The target is the macro domain of histone macroH2A1.1 from Capsaspora owczarzaki.

Target sequence: TILSKKTLHLGQTLYVVNGDLTEVRCDAVVHPTNGTMSFAGQVGGAIRAAAGAGVDAEVNSYMSEHSQLQVTKAAITSGHNLPSKWIVHVHSPNYSNAATATDALTQTIRNALTLADTKSIKTIAFPSIGSGNNHFPKHIAAQTILQAISAYFMSIMSSSIKEVYFVLFDQESINVYNAELINTN

Starting binder, a 71-residue helical miniprotein: PPRLSPEEKARRIAQAFRDFYRMLREIIERFEREEAEASSSSKGEVRRSFRKSLTLLIIAFIKTLLRILNQ

Co-folded model of the target and the binder:
């Protein structure tokens, strides 16, 4: 269910939705993960269950070639059994202090969007990133992510991305993202 | 990354103009909808937002062209 939306100055629309990330019909879904590209978290487990075991081979291939997914970096695999064609795996930073951590989270978002653009992705879905195992306060994570997305779309005219969905299920995250969306331009 | 051939530059410049036209149309259409729906007290904000959107598009377009020409 779409709870709120806002169209940015250059035409991209950001949506806050209550729903299941694994059922969303976007071109890509974002998987917040770690250096081993583990599916162990709540979001990762749901993605793996829905995508099926076939995604493991692509993850293993990435790990064989690169040894790890470096902090802030993104990797892309097919979505397998998900409705989404792609999974964008990101290694988001841990919260250390506001300045360092928010710079790293900003770079994480920029890397994810840049990678999505190389695949001509038009629609992309994000879960709540940073506030779980990475220990960002929810409002700082939401503010950082939305500001990074807005800055990205102001810096590049040729992006294929038209719609960004924040797919949330807990009321606290919904409240935080709705509030931050009002302040995003 | 390798430098672009003149032919590749021309193709990317053409695409940038098509993107600019499409985005400009979308911005104008959004402005027309928002102005039609605005109360008299909110029309100033709608017009300021429109001018900002145009400014941002022009800046992004110029930056895109410069990046292509410098590759």
């Amino acid at each position: 269910t779409i709870l709120s939306k806002k169209t940015l100055h250059l035409g991209q629309t950001l949506y806050v939705v209550n729903g299941d990330l694994t059922e969303v019909r976007c071109d890509a879904v974002v998987h917040p993960t770690n250096g081993t590209m583990s599916f162990a978290g709540q979001v990762g487990g749901a993605i793996r269950a829905a995508a099926g075991a076939g995604v493991d081979a692509e993850v293993n291939s990435y790990m064989s070639e690169h040894s790890q997914l470096q902090v802030t970096k993104a990797a892309i695999t097919s979505g397998h059994n998900l409705p989404s064609k792609w999974i964008v795996h990101v290694h988001s930073p841990n919260y250390s202090n506001a300045a360092t951590a928010t710079d790293a989270l900003t770079q994480t978002i920029r890397n994810a969007l840049t990678l999505a653009d190389t695949k001509s992705i038009k629609t992309i879905a994000f879960p709540s990133i940073g506030s779980g195992n990475n220990h960002f306060p929810k409002h700082i994570a939401a503010q950082t992510i939305l500001q990074a997305i807005s800055a990205y779309f102001m810096s590049i005219m040729s992006s294929s991305i038209k719609e960004v969905y924040f797919v949330l299920f807990d009321q606290e995250s919904i409240n935080v993202y709705n509030a931050e969306l009002i302040n995003t331009n | 990354p390798p430098r672009l051939s003149p032919e590749e530059k021309a193709r990317r410049i053409a695409q940038a103009f098509r993107d600019f036209y499409r985005m400009l149309r979308e911005i104008i259409e959004r402005f027309e909808r928002e102005e039609a729906e605005a109360s008299s007290s909110s029309k100033g904000e709608v017009r300021r937002s429109f001018r900002k959107s145009l400014t941002l598009l022009i800046i992004a377009f110029i930056k895109t062209l410069l990046r292509i020409l410098n590759q």

The site joins two stretches of the target: a strand and loop spanning Thr7 to Gly11, and a helix end and loop spanning Met154 to Lys162. Target Leu10, Met154, Ile156 and Met157 offer nonpolar surface, while His9 and the exposed backbone offer hydrogen-bond partners. All structures and binding outcomes here are computed predictions of the interface and its quality, untested by experiment.

Each mutant is built on and compared with the template, the best design so far, which is initially the starting binder.

## Mutant 1

Leu56Val, in binder helix 2, is predicted to leave binding about the same. The smaller valine still meets target His9, Leu10 and Met154, which suggests that leucine's extra reach is unnecessary. Binder Thr64 loses its contact with target Met157, and the mutation is not kept.

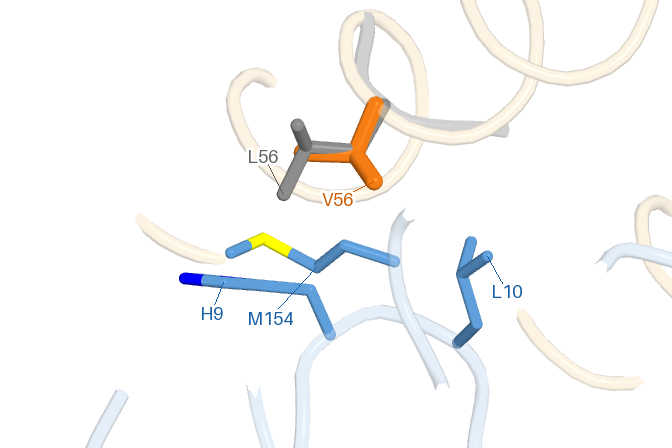
Leu56Val beside target His9, Leu10 and Met154, with the old side chain in gray, the new one in orange and target residues in blue. Here and below, any dashes link polar atoms that lie close in one sampled model; a bond that most other predictions lack is treated as absent in the text.

## Mutant 2

Arg30Ser, in helix 1, is predicted to diminish binding greatly. The arginine lies against target Thr7 and hydrogen-bonds to the His9 backbone, whereas the mutant cannot be placed reliably on the target. Serine is probably too short to span that gap, and Arg30 stays.

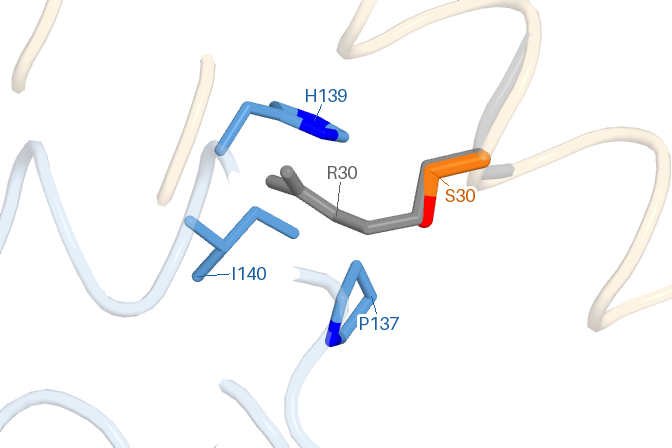
Arg30Ser with target Pro137, His139 and Ile140, the template overlaid on the mutant's pose.

## Mutant 3

With Ser41Gly, Phe61Leu and Thr64Val in helix 2, the mutant is predicted to bind more weakly. Leu61 still contacts target Met157, but Val64 only grazes it, and position 41 has no stable contact in either form. New contacts from binder Asp19 to target Ser158 and binder Glu26 to target Lys162 do not make up the difference. Thinner coverage of Met157 or a helix loosened by glycine could be responsible. All three mutations are dropped.

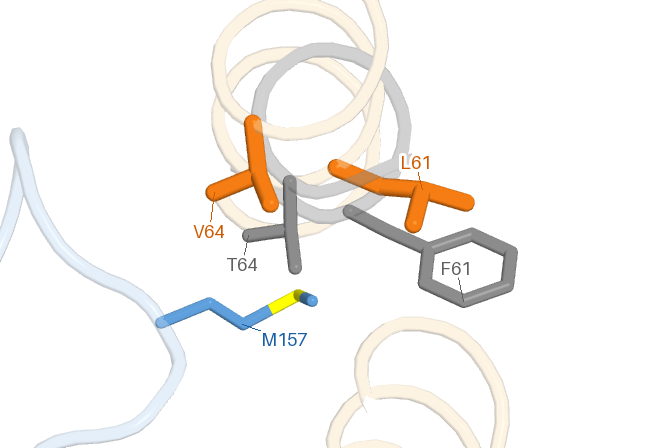
Phe61Leu and Thr64Val beside target Met157.

## Mutant 4

Leu57Asp, in helix 2, brings a large predicted loss of binding. Leucine rests against target Leu10 and Met157, and with aspartate no dependable binding mode emerges. Burying a charge against these nonpolar side chains is likely to be costly. The template is unchanged.

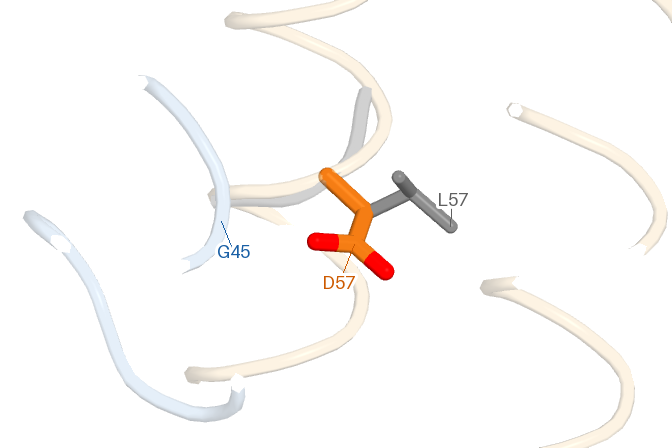
Leu57Asp with target Gly45, the template overlaid on the mutant's pose.

## Mutant 5

Ser49Thr, in helix 2, is predicted to diminish binding. Serine only brushes target His9, yet the mutant's placement is uncertain. So light a contact does not explain the result, although a β-branched residue may suit this helical position less well. Ser49 is retained.

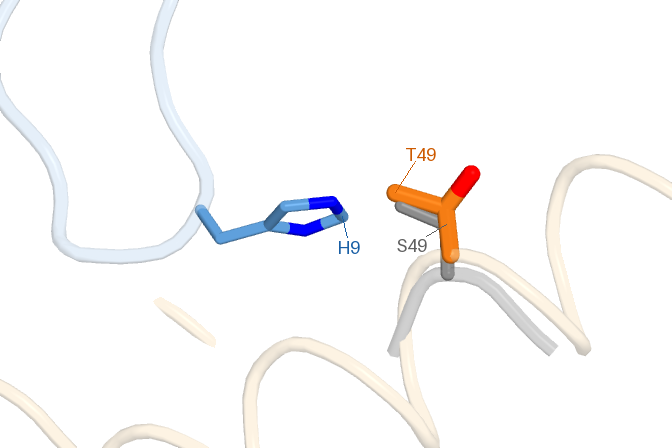
Ser49Thr beside target His9.

## Mutant 6

Combining Met23Tyr and Ile27Asp in helix 1 with Leu57Phe in helix 2 gives a mutant predicted to bind much more weakly. In the template, Met23 and Leu57 both contact target Leu10 and Met157, and Ile27 lies at the edge of target His9 and Leu10. The mutant has no well-defined position and is discarded. Two bulky rings and a charge may disrupt this nonpolar cluster, but their effects cannot be separated.

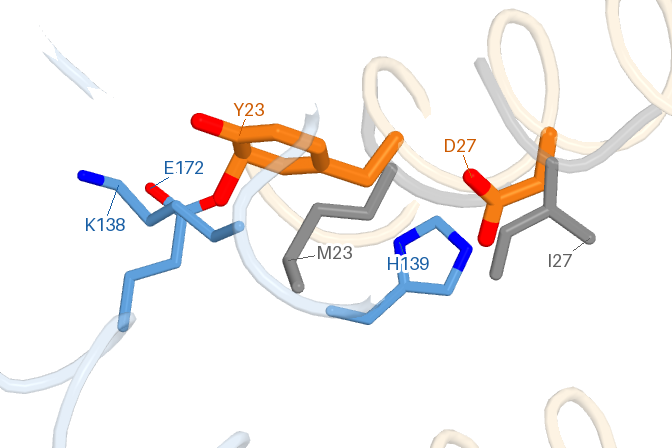
Met23Tyr and Ile27Asp with target Lys138, His139 and Glu172, the template overlaid on the mutant's pose.

## Mutant 7

Lys52Met, in helix 2, makes little difference to predicted binding. Both side chains lie against target His9, suggesting that the long chain matters more than the charge. Binder Asp19 gains a contact with target Ser158 and Glu26 a salt bridge to target Lys162, while binder Thr64 leaves target Met157. Lys52 stays.

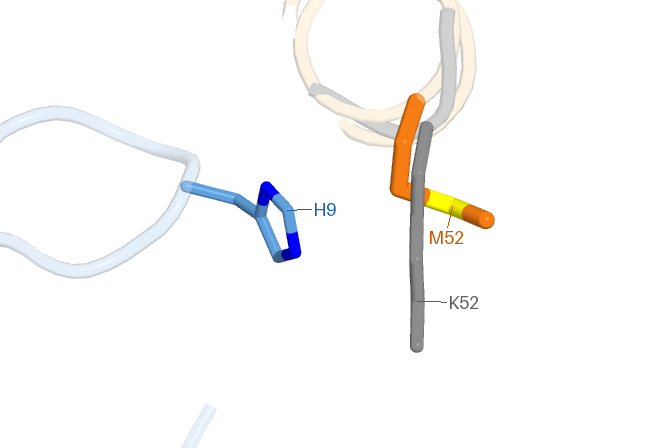
Lys52Met beside target His9.

## Mutant 8

Met23Leu in helix 1, together with Leu56Val and Thr64Val in helix 2, is predicted to boost binding greatly. Leu23 gives up target Leu10 but keeps Met157, and both valines preserve the contacts of the residues they replace. Binder Asp19 now also touches target Met157 and binder Arg22 hydrogen-bonds to its backbone, while binder Ser53 loses its bond to the target His9 backbone.

A better fit around Met157 is a plausible explanation. Leu56Val was neutral alone and the other two mutations are not isolated, so the gain belongs to the combination. This mutant becomes the template.

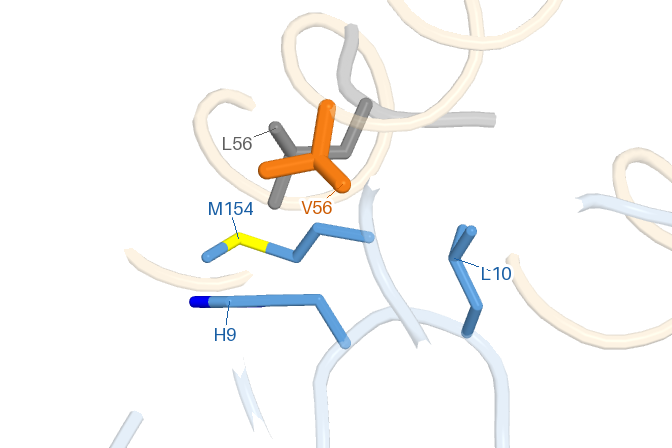
Leu56Val beside target His9, Leu10 and Met154.

## Mutant 9

The Ala60Thr mutant, altered in helix 2, is predicted to bind more tightly. Alanine scarcely reaches target Leu10, Met154 and Met157. Threonine fits against Leu10 and Ile156 and hydrogen-bonds to the Met154 backbone, apparently filling spare room with its methyl group while its hydroxyl finds a polar partner. Thr60 is carried forward.

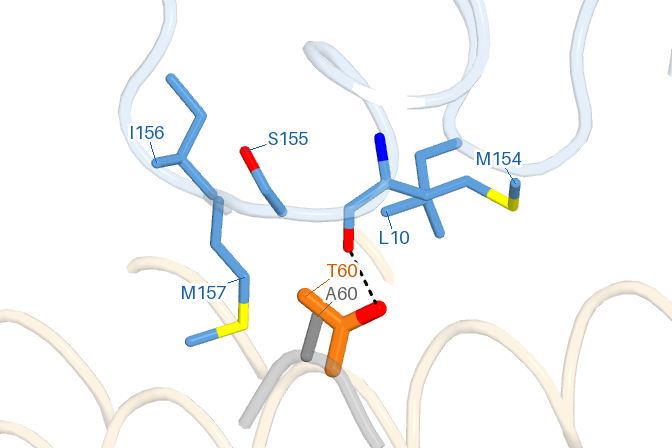
Ala60Thr among target Leu10, Met154, Ser155, Ile156 and Met157.

## Mutant 10

Predicted binding is essentially unchanged by Glu45Gln in helix 2. Neither residue engages the target consistently, which probably explains why the charge is dispensable. A salt bridge appears between binder Glu26 and target Lys162 without evident benefit, and the template stands.

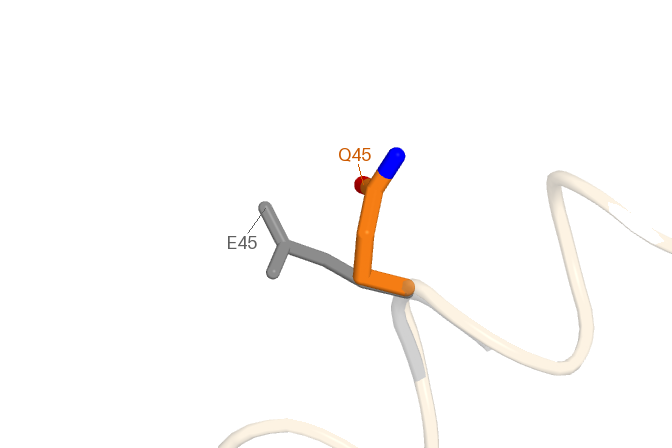
Glu45Gln, with no target residue near enough to be drawn.

## Mutant 11

Ile27Thr in helix 1, with Phe61Ser and Arg67Leu in helix 2, is predicted to diminish binding sharply. In the template, Ile27 lightly touches target His9 and Leu10, Phe61 covers target Met157, and Arg67 hydrogen-bonds to the target Ser155 backbone. The mutant cannot be docked with confidence and is set aside. Reduced nonpolar surface and the inability of a leucine side chain to hydrogen-bond may both contribute.

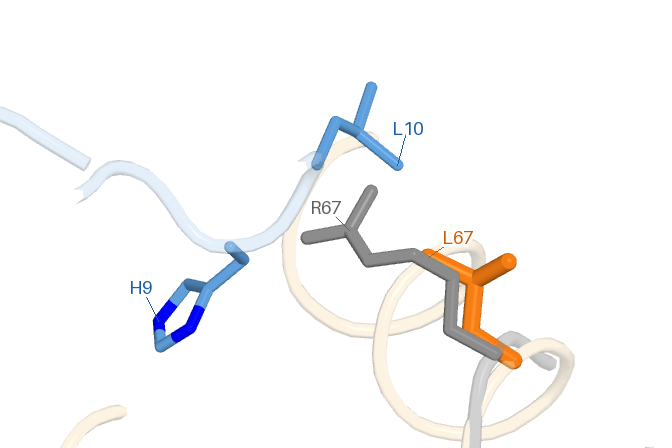
Arg67Leu with target His9 and Leu10, the template overlaid on the mutant's pose.

## Mutant 12

A mutant carrying Phe50Tyr, Val56Ile and Thr60Val in helix 2 is predicted to bind far more weakly. Position 50 makes no lasting target contact either way, and Ile56 keeps valine's partners. Val60 touches target Met154 and Met157 instead of Leu10 and Ile156, and lacks the hydroxyl that bonded to the Met154 backbone.

Binder Arg22 also loses its bond to target Met157, although binder Glu26, Arg30 and Ser53 gain polar contacts. The missing hydroxyl is a possible cause, but it is not tested alone. None of the mutations is kept.

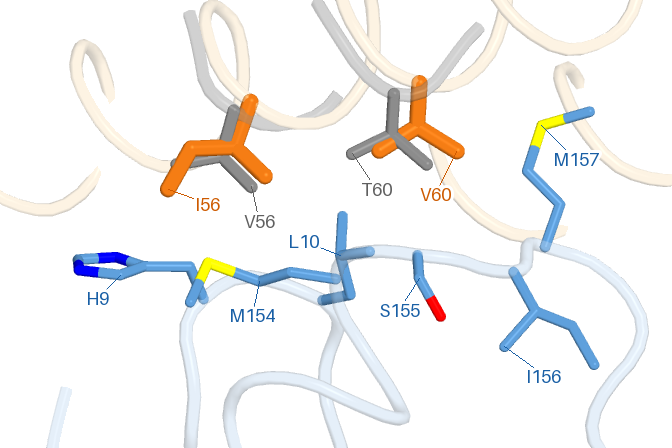
Thr60Val and Val56Ile among target His9, Leu10 and Met154 to Met157.

## Mutant 13

Glu8Gln, in helix 1, has no appreciable effect on predicted binding. Neither side chain makes a persistent target contact. Elsewhere, binder Asp19 picks up target Ser158 and binder Thr60 settles against target Met154, with no apparent advantage. The template keeps Glu8.

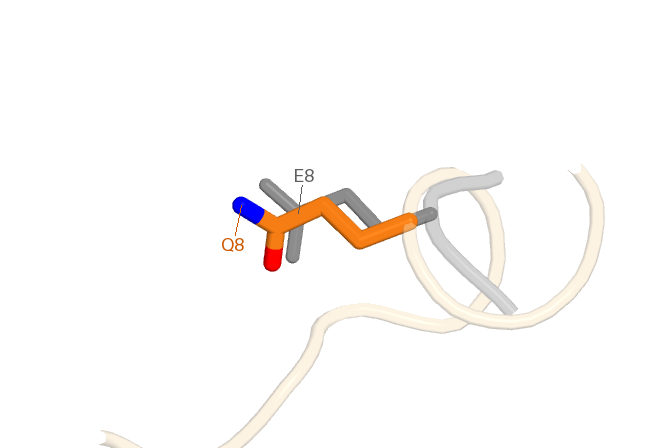
Glu8Gln, with no target residue near enough to be drawn.

## Mutant 14

Ser53Asn, in helix 2, is predicted to boost binding slightly. Like serine, asparagine both touches and hydrogen-bonds to target His9. Binder Arg30 meanwhile exchanges its bond to the His9 backbone for bonds to the backbone of target Thr7 and Leu8, so the small gain may be indirect. Asn53 joins the template.

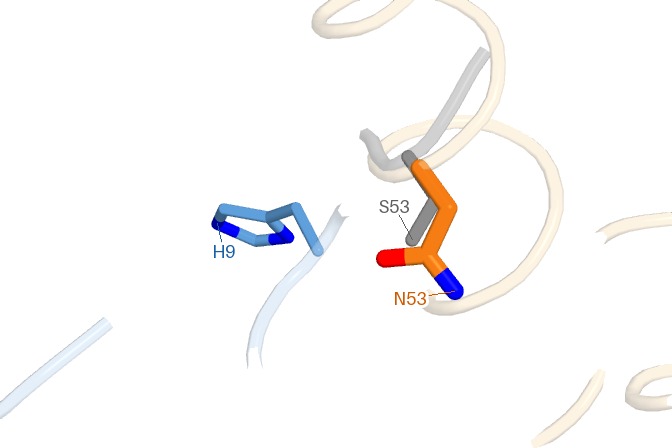
Ser53Asn beside target His9.

## Mutant 15

On its own, Phe61Leu in helix 2 is predicted to diminish binding greatly. The phenyl ring lies against target Met157, and without it the binder has no reliable placement. Leucine kept that contact in mutant 3, which also fared worse, so the broad ring may suit methionine better or help support the binder's helices. Phe61 remains.

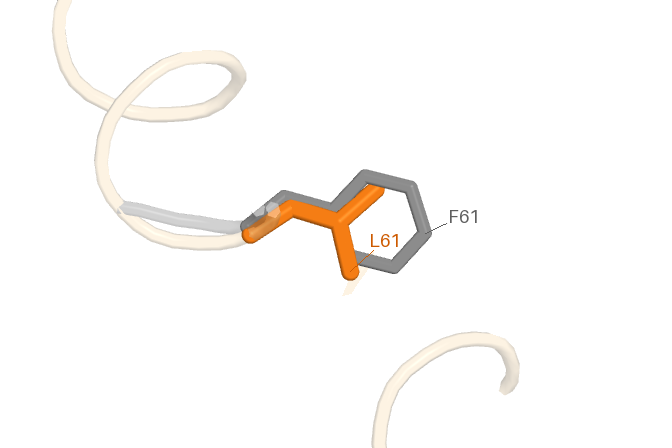
Phe61Leu, the template overlaid on the mutant's pose, with no target residue near enough to be drawn.

## Mutant 16

Lys52Met, repeated on the current template, again leaves predicted binding about level. Methionine takes over lysine's contact with target His9, and binder Thr60 adds packing against target Met154. The positive charge appears unnecessary in both backgrounds, and the mutation is not adopted.

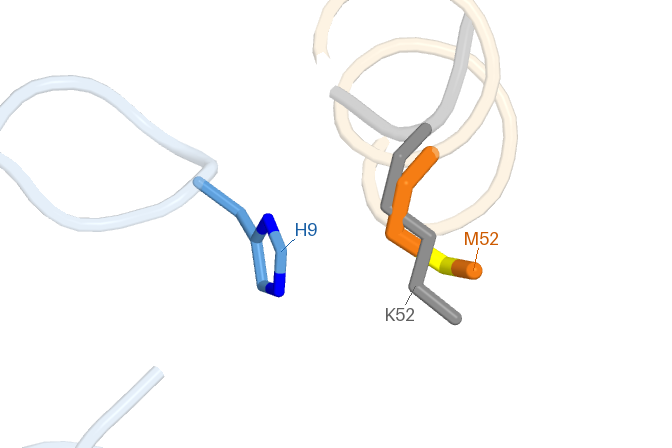
Lys52Met beside target His9.

## Mutant 17

With Val56Ile in helix 2, the binder is predicted to bind about as tightly as the template. Isoleucine keeps the contacts with target His9, Leu10 and Met154, while binder Arg30 loses its bond to the target Thr7 backbone. This tolerance suggests that the loss in mutant 12 arose from Thr60Val, Phe50Tyr or the combination. Val56 stays.

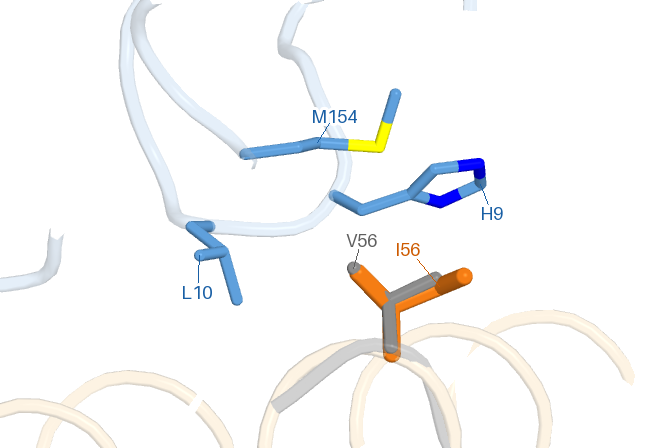
Val56Ile beside target His9, Leu10 and Met154.

## The resulting design

The best design is mutant 14, which carries Met23Leu, Ser53Asn, Leu56Val, Ala60Thr and Thr64Val. It is predicted to bind much more tightly than the starting binder, through a confidently modelled interface.

Final sequence: PPRLSPEEKARRIAQAFRDFYRLLREIIERFEREEAEASSSSKGEVRRSFRKNLTVLIITFIKVLLRILNQ

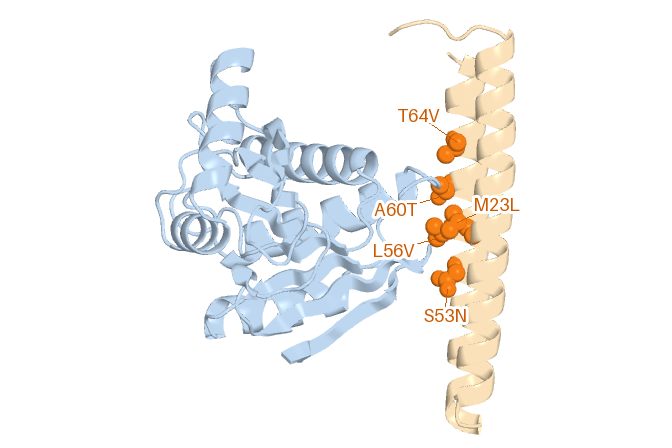
The whole final complex, with the target in pale blue, the binder in pale orange and side chains that differ from the start as orange spheres.

## What the target favors

The predictions favor a nonpolar center, with binder Leu23, Phe61 and Val64 around target Met157 and binder Leu57 against target Leu10. Binder position 56 accepts leucine, valine or isoleucine, whereas position 61 prefers the aromatic ring. Position 60 does best with threonine, which combines close packing with a hydrogen bond to the target Met154 backbone.

Around this center, binder Arg22, Arg30 and Arg67 reach the target backbone, though only Arg30 is tested alone. Target His9 is served by a hydrogen-bonding residue at binder position 53, with asparagine slightly preferred to serine, and by a long side chain, charged or not, at position 52.

The predictions argue against a negative charge at binder position 57, shortening Arg30, removing the Phe61 ring and placing threonine at position 49. Neutralizing glutamates outside the interface brings no predicted gain.